# Designing a minibinder against RNA polymerase sigma-70

Our target is the RNA polymerase subunit sigma-70 from Bacteroidota.

Here is the target's sequence: MQQLQAAFTDMIQQHEKLVYKVCHLYAADAEDARDLFQEIVLQAWSGYARYRGDAAISTWLYRVALNTAITHKRKKGKHNALPLPDIGLLQMADEPNHADVEAYKLMHQMIAALPPLDKALVLLYLEERPHTEIGDILGISTSNVGTKLNRIKDRMRKQAQPFAQQ

And here is the starting binder: MTTREKVDVILELLFDGDLDGALAFFSSLSAPEQIAVFLELFTEPSASHRRGSRVVSDFMRDKYLEAR

This is the structural model for those sequences.
């Protein structure tokens, strides 16, 4: 038990960046991100003893983290939360305007406005996962991954048009 | 330079192992140009485009975190 717990703790520390990226993308604020992080760790622990090496540990952890995050978002939304706003509404500036951070703010806003499954697709692509692995993690075909990512790209290009025309 | 030409410069530098050169070039672009380059890289299935997408998105994220 103590050896398994120590190995699990080391694994989480080794992949902490992965878990933080998921939390920052799905959580509404810093408190929600801390709650989501703790929930991901709990879910990962509950399954860790049953992990048999069928996939790389990072692939398994992504599956746990993303499934937890998607479920967490739905629970939050069931308290009469409004749908995620149209991308055009997310271009409001609510942070200091620094030219050196403008590109990231727009990129993050575009990704944050996506439905939960689409967020996962983008996150996994930006972690350099090939479409086959993204499909394995999310339970959709490789062809479907490609189709969905292309639709997300088109949506983001439209969102970025007013910014690009400055 | 067209957006495609900027992407090609970045991918060539990364292929040559010149990460610092790729980031210096990307950093020299305006914010609208950075977004255009990201979107041109983004979703392409090749390993080079996936890496390019990660490199530029991580750079933008790191700049944002430094400013906070």
């Amino acid at each position: 038990m103590q050896q398994l717990q120590a190995a699990f703790t080391d694994m989480i520390q080794q992949h902490e960046k992965l878990v933080y990226k998921v939390c920052h993308l799905y959580a509404a604020d810093a408190e929600d991100a801390r709650d989501l992080f703790q929930e991901i760790v709990l879910q990962a622990w509950s399954g860790y003893a049953r992990y048999r090496g069928d996939a790389a540990i990072s692939t398994w952890l992504y599956r746990v983290a993303l499934n937890t995050a998607i479920t967490h978002k739905r629970k939050k939304g069931k308290h009469n939360a409004l749908p995620l706003p149209d991308i055009g509404l997310l271009q409001m500036a609510d942070e200091p305007n620094h030219a050196d951070v403008e590109a990231y703010k727009l990129m993050h806003q575009m990704i944050a406005a996506l439905p939960p499954l689409d967020k996962a697709l983008v996150l996994l692509y930006l972690e350099e996962r090939p479409h086959t692995e993204i499909g394995d993690i999310l339970g959709i075909s490789t062809s479907n991954v490609g189709t969905k990512l292309n639709r997300i790209k088109d949506r983001m290009r439209k969102q970025a048009q007013p910014f690009a025309q400055q | 330079m067209t957006t495609r030409e900027k992407v090609d410069v970045i991918l060539e530098l990364l292929f040559d192992g010149d990460l610092d050169g790729a980031l210096a070039f990307f950093s020299s672009l305006s914010a609208p140009e950075q977004i255009a380059v990201f979107l041109e890289l983004f979703t392409e299935p090749s390993a080079s485009h996936r890496r390019g997408s990660r490199v530029v998105s991580d750079f933008m994220r790191d700049k944002y975190l430094e400013a906070r």

Every structure and every effect on binding you'll meet here is computed, and none has been measured.

## Helices 3 and 4 of the binder

Let's begin with Y64K. From what the model says, it likely diminishes binding relative to the baseline, meaning our best design so far. The binder's Tyr64, on helix 4, rests against the target's Val101, Tyr104 and Lys105. Lysine keeps only Tyr104, and the binder's Ile35 also loses the target's Phe163. A broad ring probably covers this patch better than a thin, charged chain.

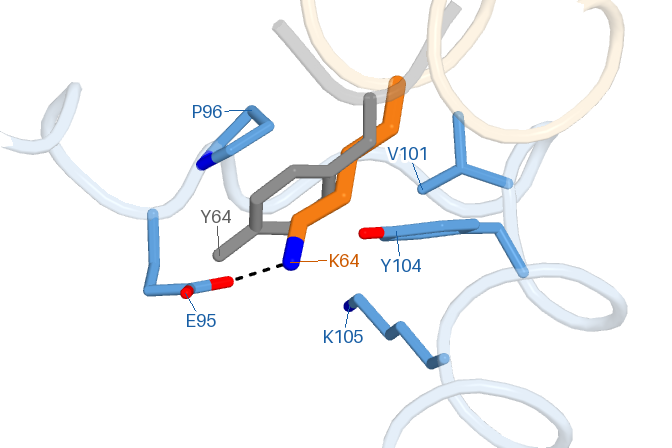
Y64K beside the target's Val101, Tyr104 and Lys105, with the old side chain in gray, the new one in orange and target residues in blue. The close-ups each come from a single predicted structure, whose polar contacts are dashed; the text counts only contacts that most of the models share.

For the F38H variant, we'd expect weaker binding than the baseline's. Phe38, on helix 3, lies against the target's Met107 and Leu126, while histidine reaches only Met107. The binder shifts, picking up some contacts but losing others, including the salt bridge from its Glu40 to the target's Arg157. A smaller, polar ring seems a poor match for these greasy neighbours.

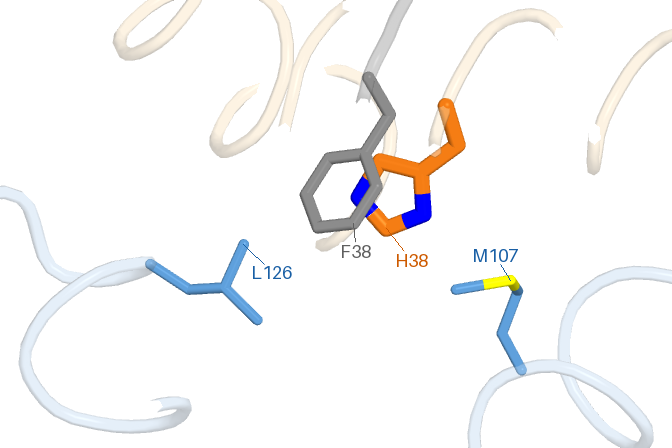
F38H with the target's Met107 and Leu126.

S53E, on helix 4, sharply weakens predicted binding to the target. The small serine sits against the target's Tyr125. With glutamate, the model cannot place the binder reliably, so we have no new contacts to read. Perhaps there is too little room for a longer, charged side chain.

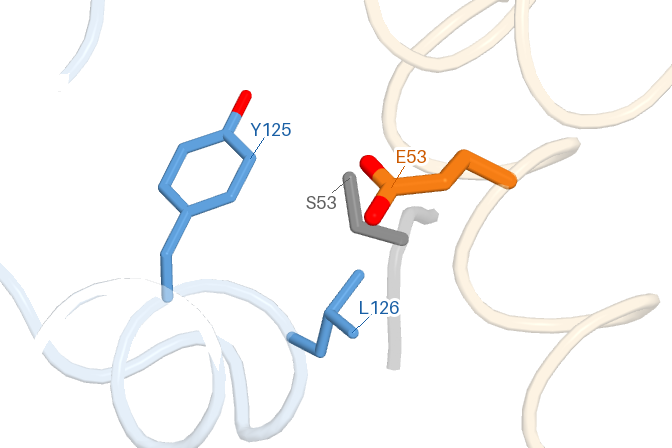
S53E near the target's Tyr125 and Leu126.

The model says M60R likely diminishes binding a great deal. Met60, further along helix 4, nestles among the target's Ala103, Tyr104 and Met107. Again, no trustworthy arrangement emerges for the variant. My inference is that this nonpolar patch suits a flexible, oily methionine and makes a charge costly to bury.

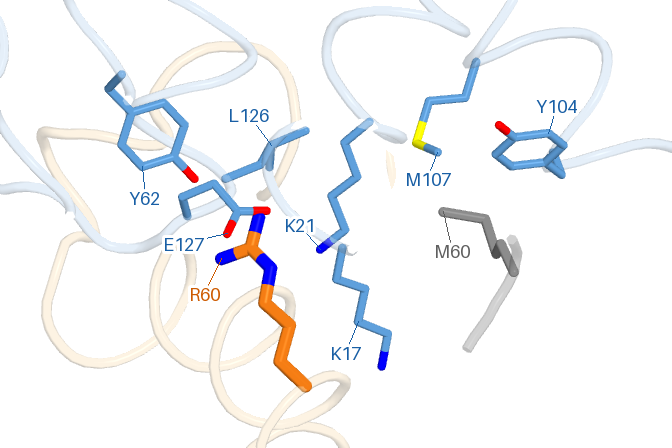
M60R laid onto the earlier design's pose, with target residues including Tyr104, Met107 and Leu126.

## The end of helix 3

With T43F, we'd expect stronger binding than the baseline's. Thr43 touches the target's Leu149 and Lys153 and makes a backbone hydrogen bond to Tyr125. Phenylalanine lies against Lys153, Met156 and Arg157, and the backbone bond moves to Lys153. Remember that lysine and arginine have long hydrocarbon stems, which can give a ring a good surface.

The whole binder also shifts. Its Phe42 gains the target's Leu126 and its Gln34 gains Ala103, while its Ala31 and Pro32 leave Phe163. The benefit may therefore come from both the ring and the new seating. T43F becomes our baseline.

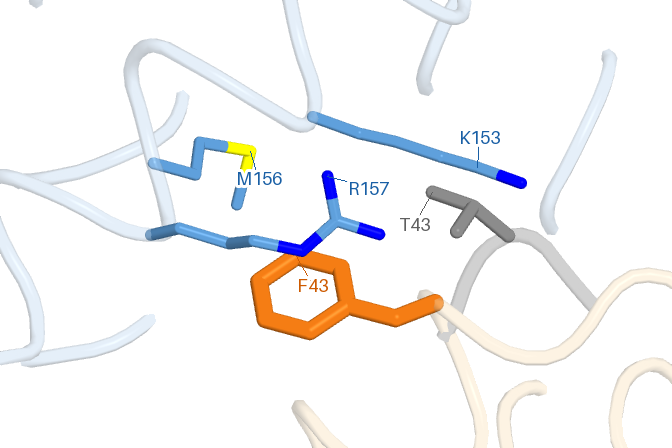
T43F with the target's Lys153, Met156 and Arg157, the old binder laid onto the new pose.

One turn back along the helix, L39I greatly weakens predicted binding. Leu39 touches the target's Met110, and isoleucine trades that for Arg157. The binder's Glu40 regains its salt bridge, but its Ile35 loses the target's Met107, and its Phe42 stops packing against Lys153 and Met156. These two side chains are isomers, so the cost plausibly comes from shape disturbing the nearby packing.

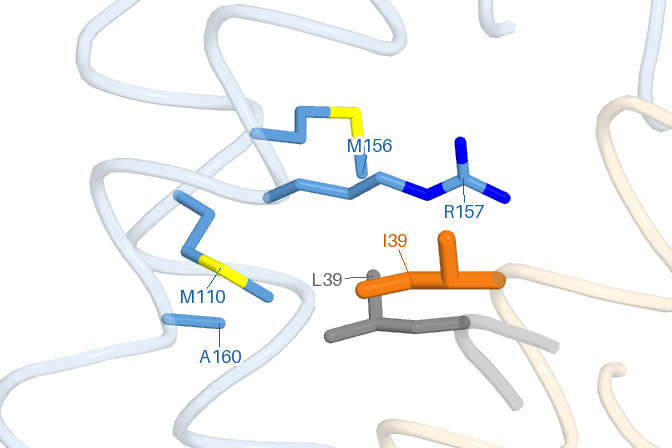
L39I among the target's Met110, Met156, Arg157 and Ala160.

## The target's acidic turn

By the model's account, R54E likely diminishes binding severely. Arg54, on the binder's helix 4, lies along the target's Leu126 and forms salt bridges with Glu127 and Glu128. The variant yields no dependable structure of the complex. Reversing the charge presumably replaces attraction with repulsion.

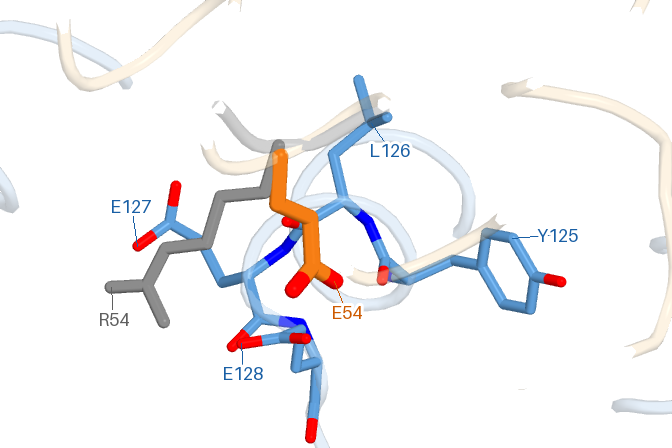
R54E laid onto the earlier design's pose, beside the target's Leu126, Glu127 and Glu128.

What about a neutral residue there? For R54Q, we'd also expect far weaker binding than the baseline's. Glutamine still touches the target's Leu126 and Glu128, but the salt bridges disappear, as does the one from the binder's Arg51 to Glu128. Taken together, these designs suggest that avoiding repulsion is not enough and that this site needs the positive charge.

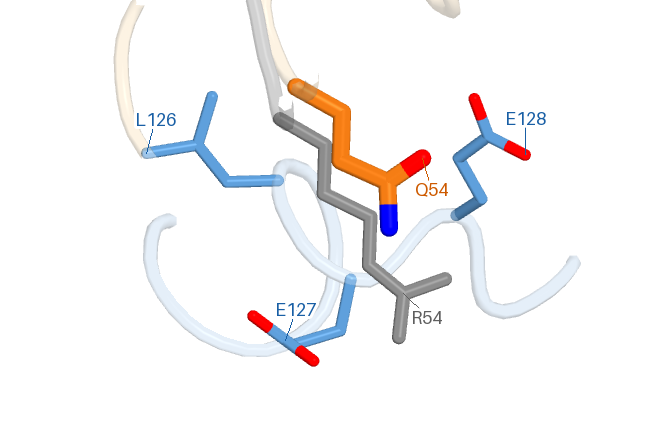
R54Q with the target's Leu126, Glu127 and Glu128.

## Aromatic positions on either side of the interface

Back on helix 3, F43L leaves predicted binding essentially unchanged. Leucine keeps phenylalanine's contacts with the target's Lys153 and Arg157, though it gives up Met156 and the backbone hydrogen bond. So a sizeable hydrophobic side chain seems sufficient, with or without a ring. The baseline keeps Phe43.

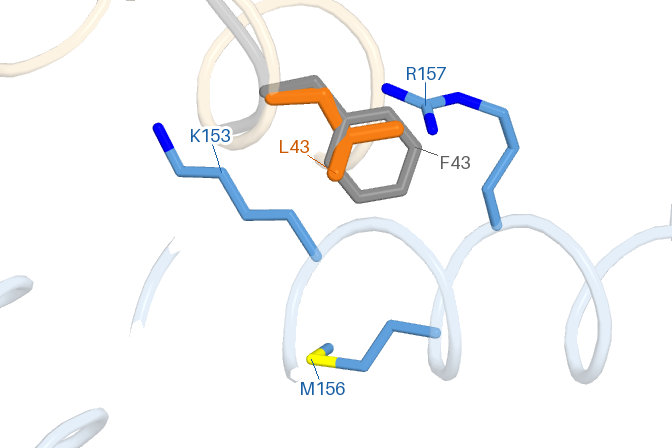
F43L against the target's Lys153, Met156 and Arg157.

From what the model says, R61F likely enhances binding. Arg61, on helix 4, touches the target's Tyr104 and Lys21, which puts positive charge next to positive charge. Phenylalanine keeps both partners and adds Lys17, Tyr20 and His24. Elsewhere, the binder's Pro32 regains the target's Phe163, while its Tyr64 loses Lys105 and its Leu65 loses Tyr20.

The mutation probably helps both by removing repulsion and by fitting a ring among aromatic side chains and lysine stems. We carry it forward, making T43F/R61F the baseline.

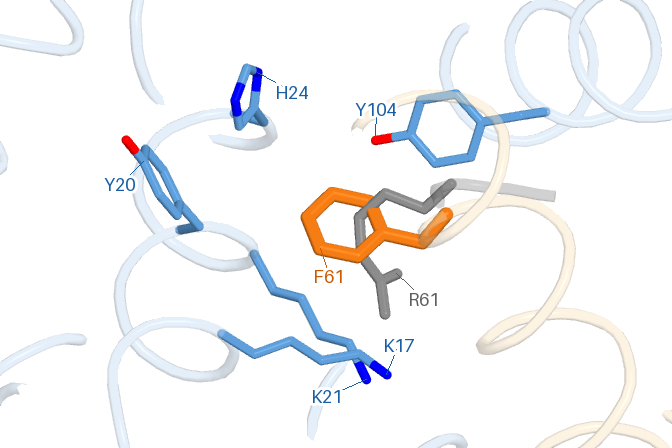
R61F among the target's Lys17, Tyr20, Lys21, His24 and Tyr104.

## Around the rim

For R68Q, we'd expect binding on par with the baseline's. Arg68, the binder's last residue, only grazes the target's His24, and glutamine finds no lasting partner. The binder's Tyr64 recovers its contact with the target's Lys105, but this tail position appears to contribute little. We keep arginine.

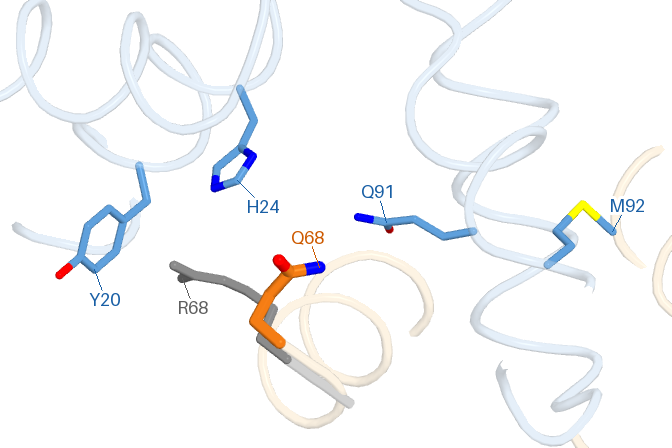
R68Q near the target's Tyr20 and His24.

F59Y leaves modelled binding about where it was. Phe59, on helix 4, leans on the target's Asp100, and tyrosine adds a hydrogen bond to it. Meanwhile the binder's Pro32 slips off the target's Phe163. A new hydrogen bond need not pay, perhaps because water already satisfies both partners. Phe59 stays.

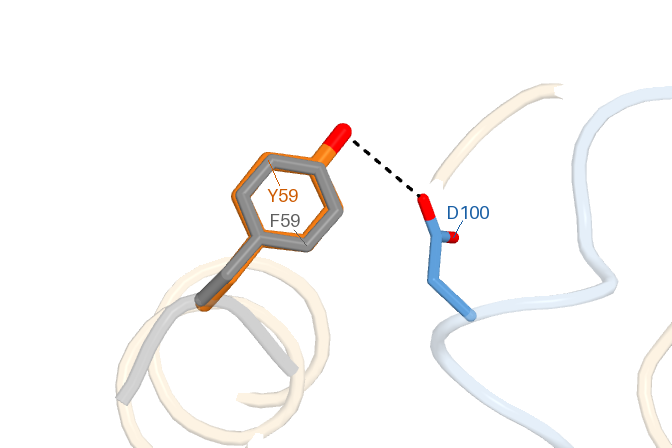
F59Y beside the target's Asp100.

## Along helix 3 and back to helix 2

The model suggests that I35V has no real effect on binding. Ile35 fits among the target's Ala103, Leu106, Met107 and Phe163. The shorter valine holds all but Met107, apparently enough to cover this hydrophobic patch. The baseline retains isoleucine.

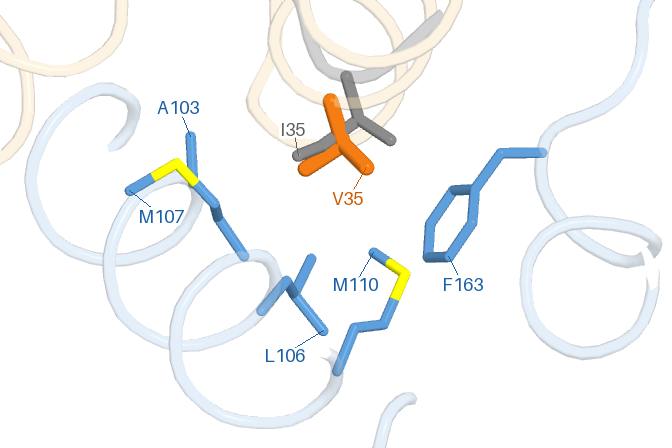
I35V among the target's Ala103, Leu106, Met107, Met110 and Phe163.

With P32D, we'd expect binding to match the baseline's. Pro32, near the start of helix 3, rests on the target's Phe163, whereas aspartate merely brushes Leu106 and Phe163. That proline contact looks dispensable, though nothing is gained and we keep Pro32.

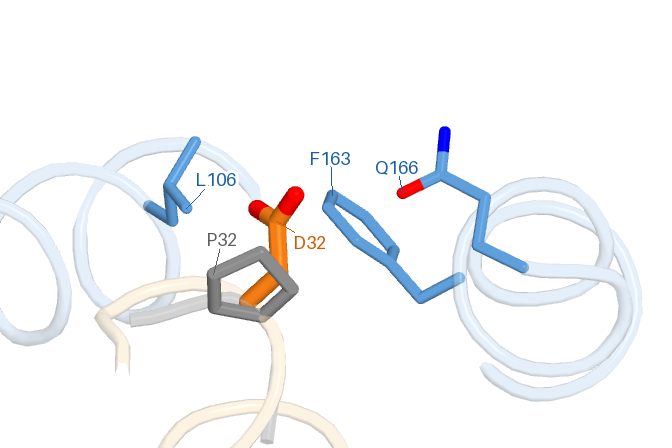
P32D near the target's Leu106, Phe163 and Gln166.

Next door, E33Q leaves predicted binding unchanged. Glutamate and glutamine both just skim the target's Gln166, which the binder's Pro32 now touches too. With no close partner, the charge here probably matters little. Glu33 remains.

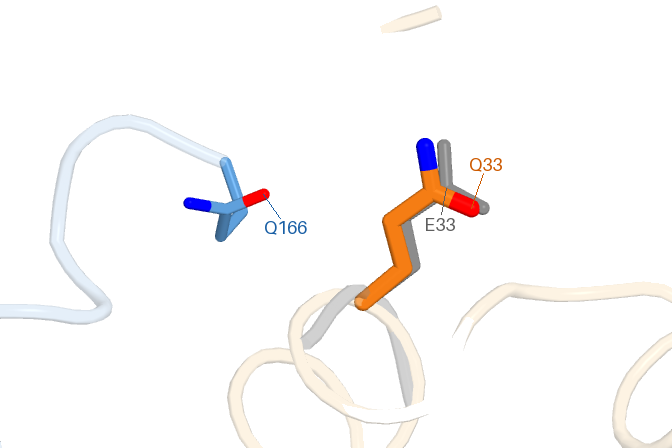
E33Q beside the target's Gln166.

According to the model, L39V likely has no appreciable effect on binding. In this baseline, Leu39 contacts the target's Met110 and Ala160, and valine keeps both while adding Arg157. The binder's Glu40 gains a salt bridge to that arginine, while its Phe42 loses a backbone hydrogen bond to Lys153 and its Phe43 loses Met156.

Valine branches next to the backbone just as isoleucine does, so branching alone cannot explain the L39I result. Keeping Met110 may be the difference, although the two mutations are made on different baselines. We stay with leucine.

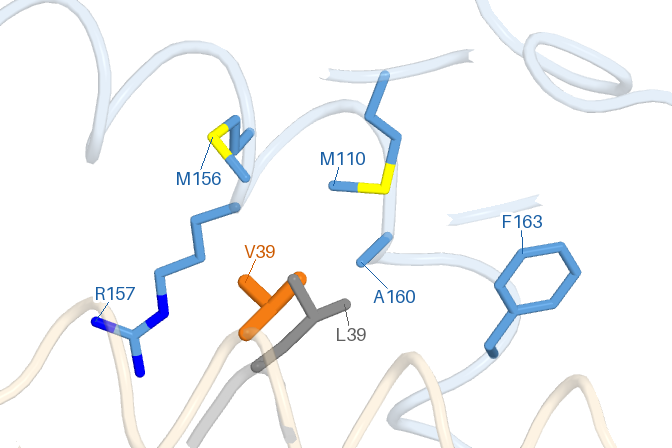
L39V among the target's Met110, Met156, Arg157, Ala160 and Phe163.

For S27T, on helix 2, we'd expect binding level with the baseline's. Serine and threonine each hydrogen-bond to the target's Asp100, and the extra methyl group seems to make no difference. Ser27 is kept.

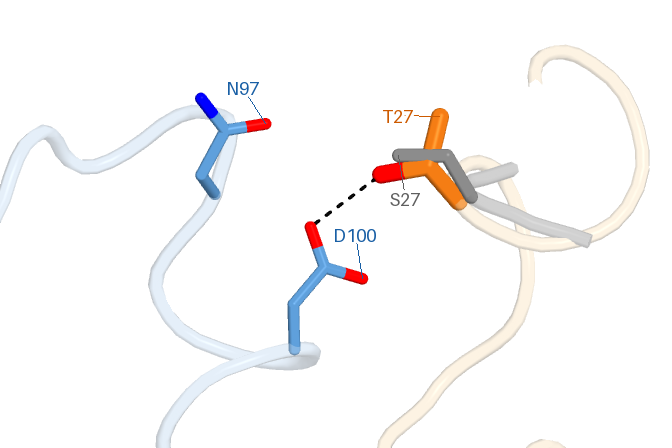
S27T with the target's Asn97 and Asp100.

## What this target wants

Our best design overall is T43F/R61F, with a confidently modelled interface and stronger predicted binding than the starting binder.

Here is its sequence: MTTREKVDVILELLFDGDLDGALAFFSSLSAPEQIAVFLELFFEPSASHRRGSRVVSDFMFDKYLEAR

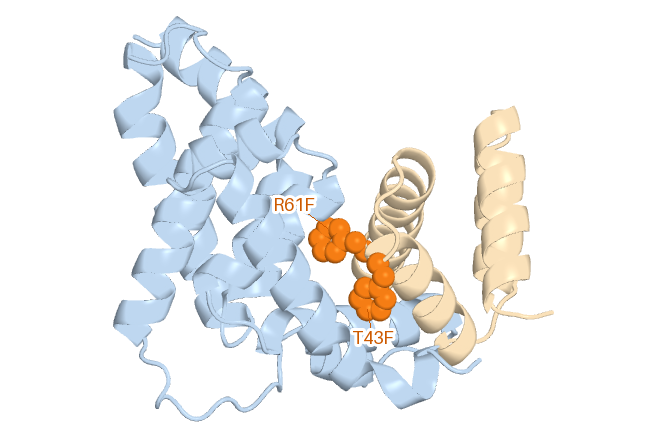
The final complex, with the target in pale blue, the binder in pale orange and the side chains changed from the start as orange spheres.

The predictions favor a hydrophobic core built from the binder's helices 3 and 4. Keep Phe38 and Met60 against the surface around the target's Met107, with isoleucine or valine at binder position 35 and leucine or valine at 39. The binder's Phe42 is also well embedded, although no mutation tests it.

On one flank, they favor phenylalanine or leucine at binder position 43, along the target's Lys153 and Arg157. On the other, they favor aromatic rings at binder positions 61 and 64, near the target's Tyr104. The clearest electrostatic requirement is the binder's Arg54, facing the target's Glu127 and Glu128.

As for what to avoid, the predictions argue against neutralizing or reversing that charge, and against isoleucine at 39. They also disfavor polar or charged replacements at 38, 60 and 64, and glutamate in place of the small Ser53. Binder positions 27, 32, 33, 59 and 68 tolerate the mutations tried, but none of those brings a predicted gain.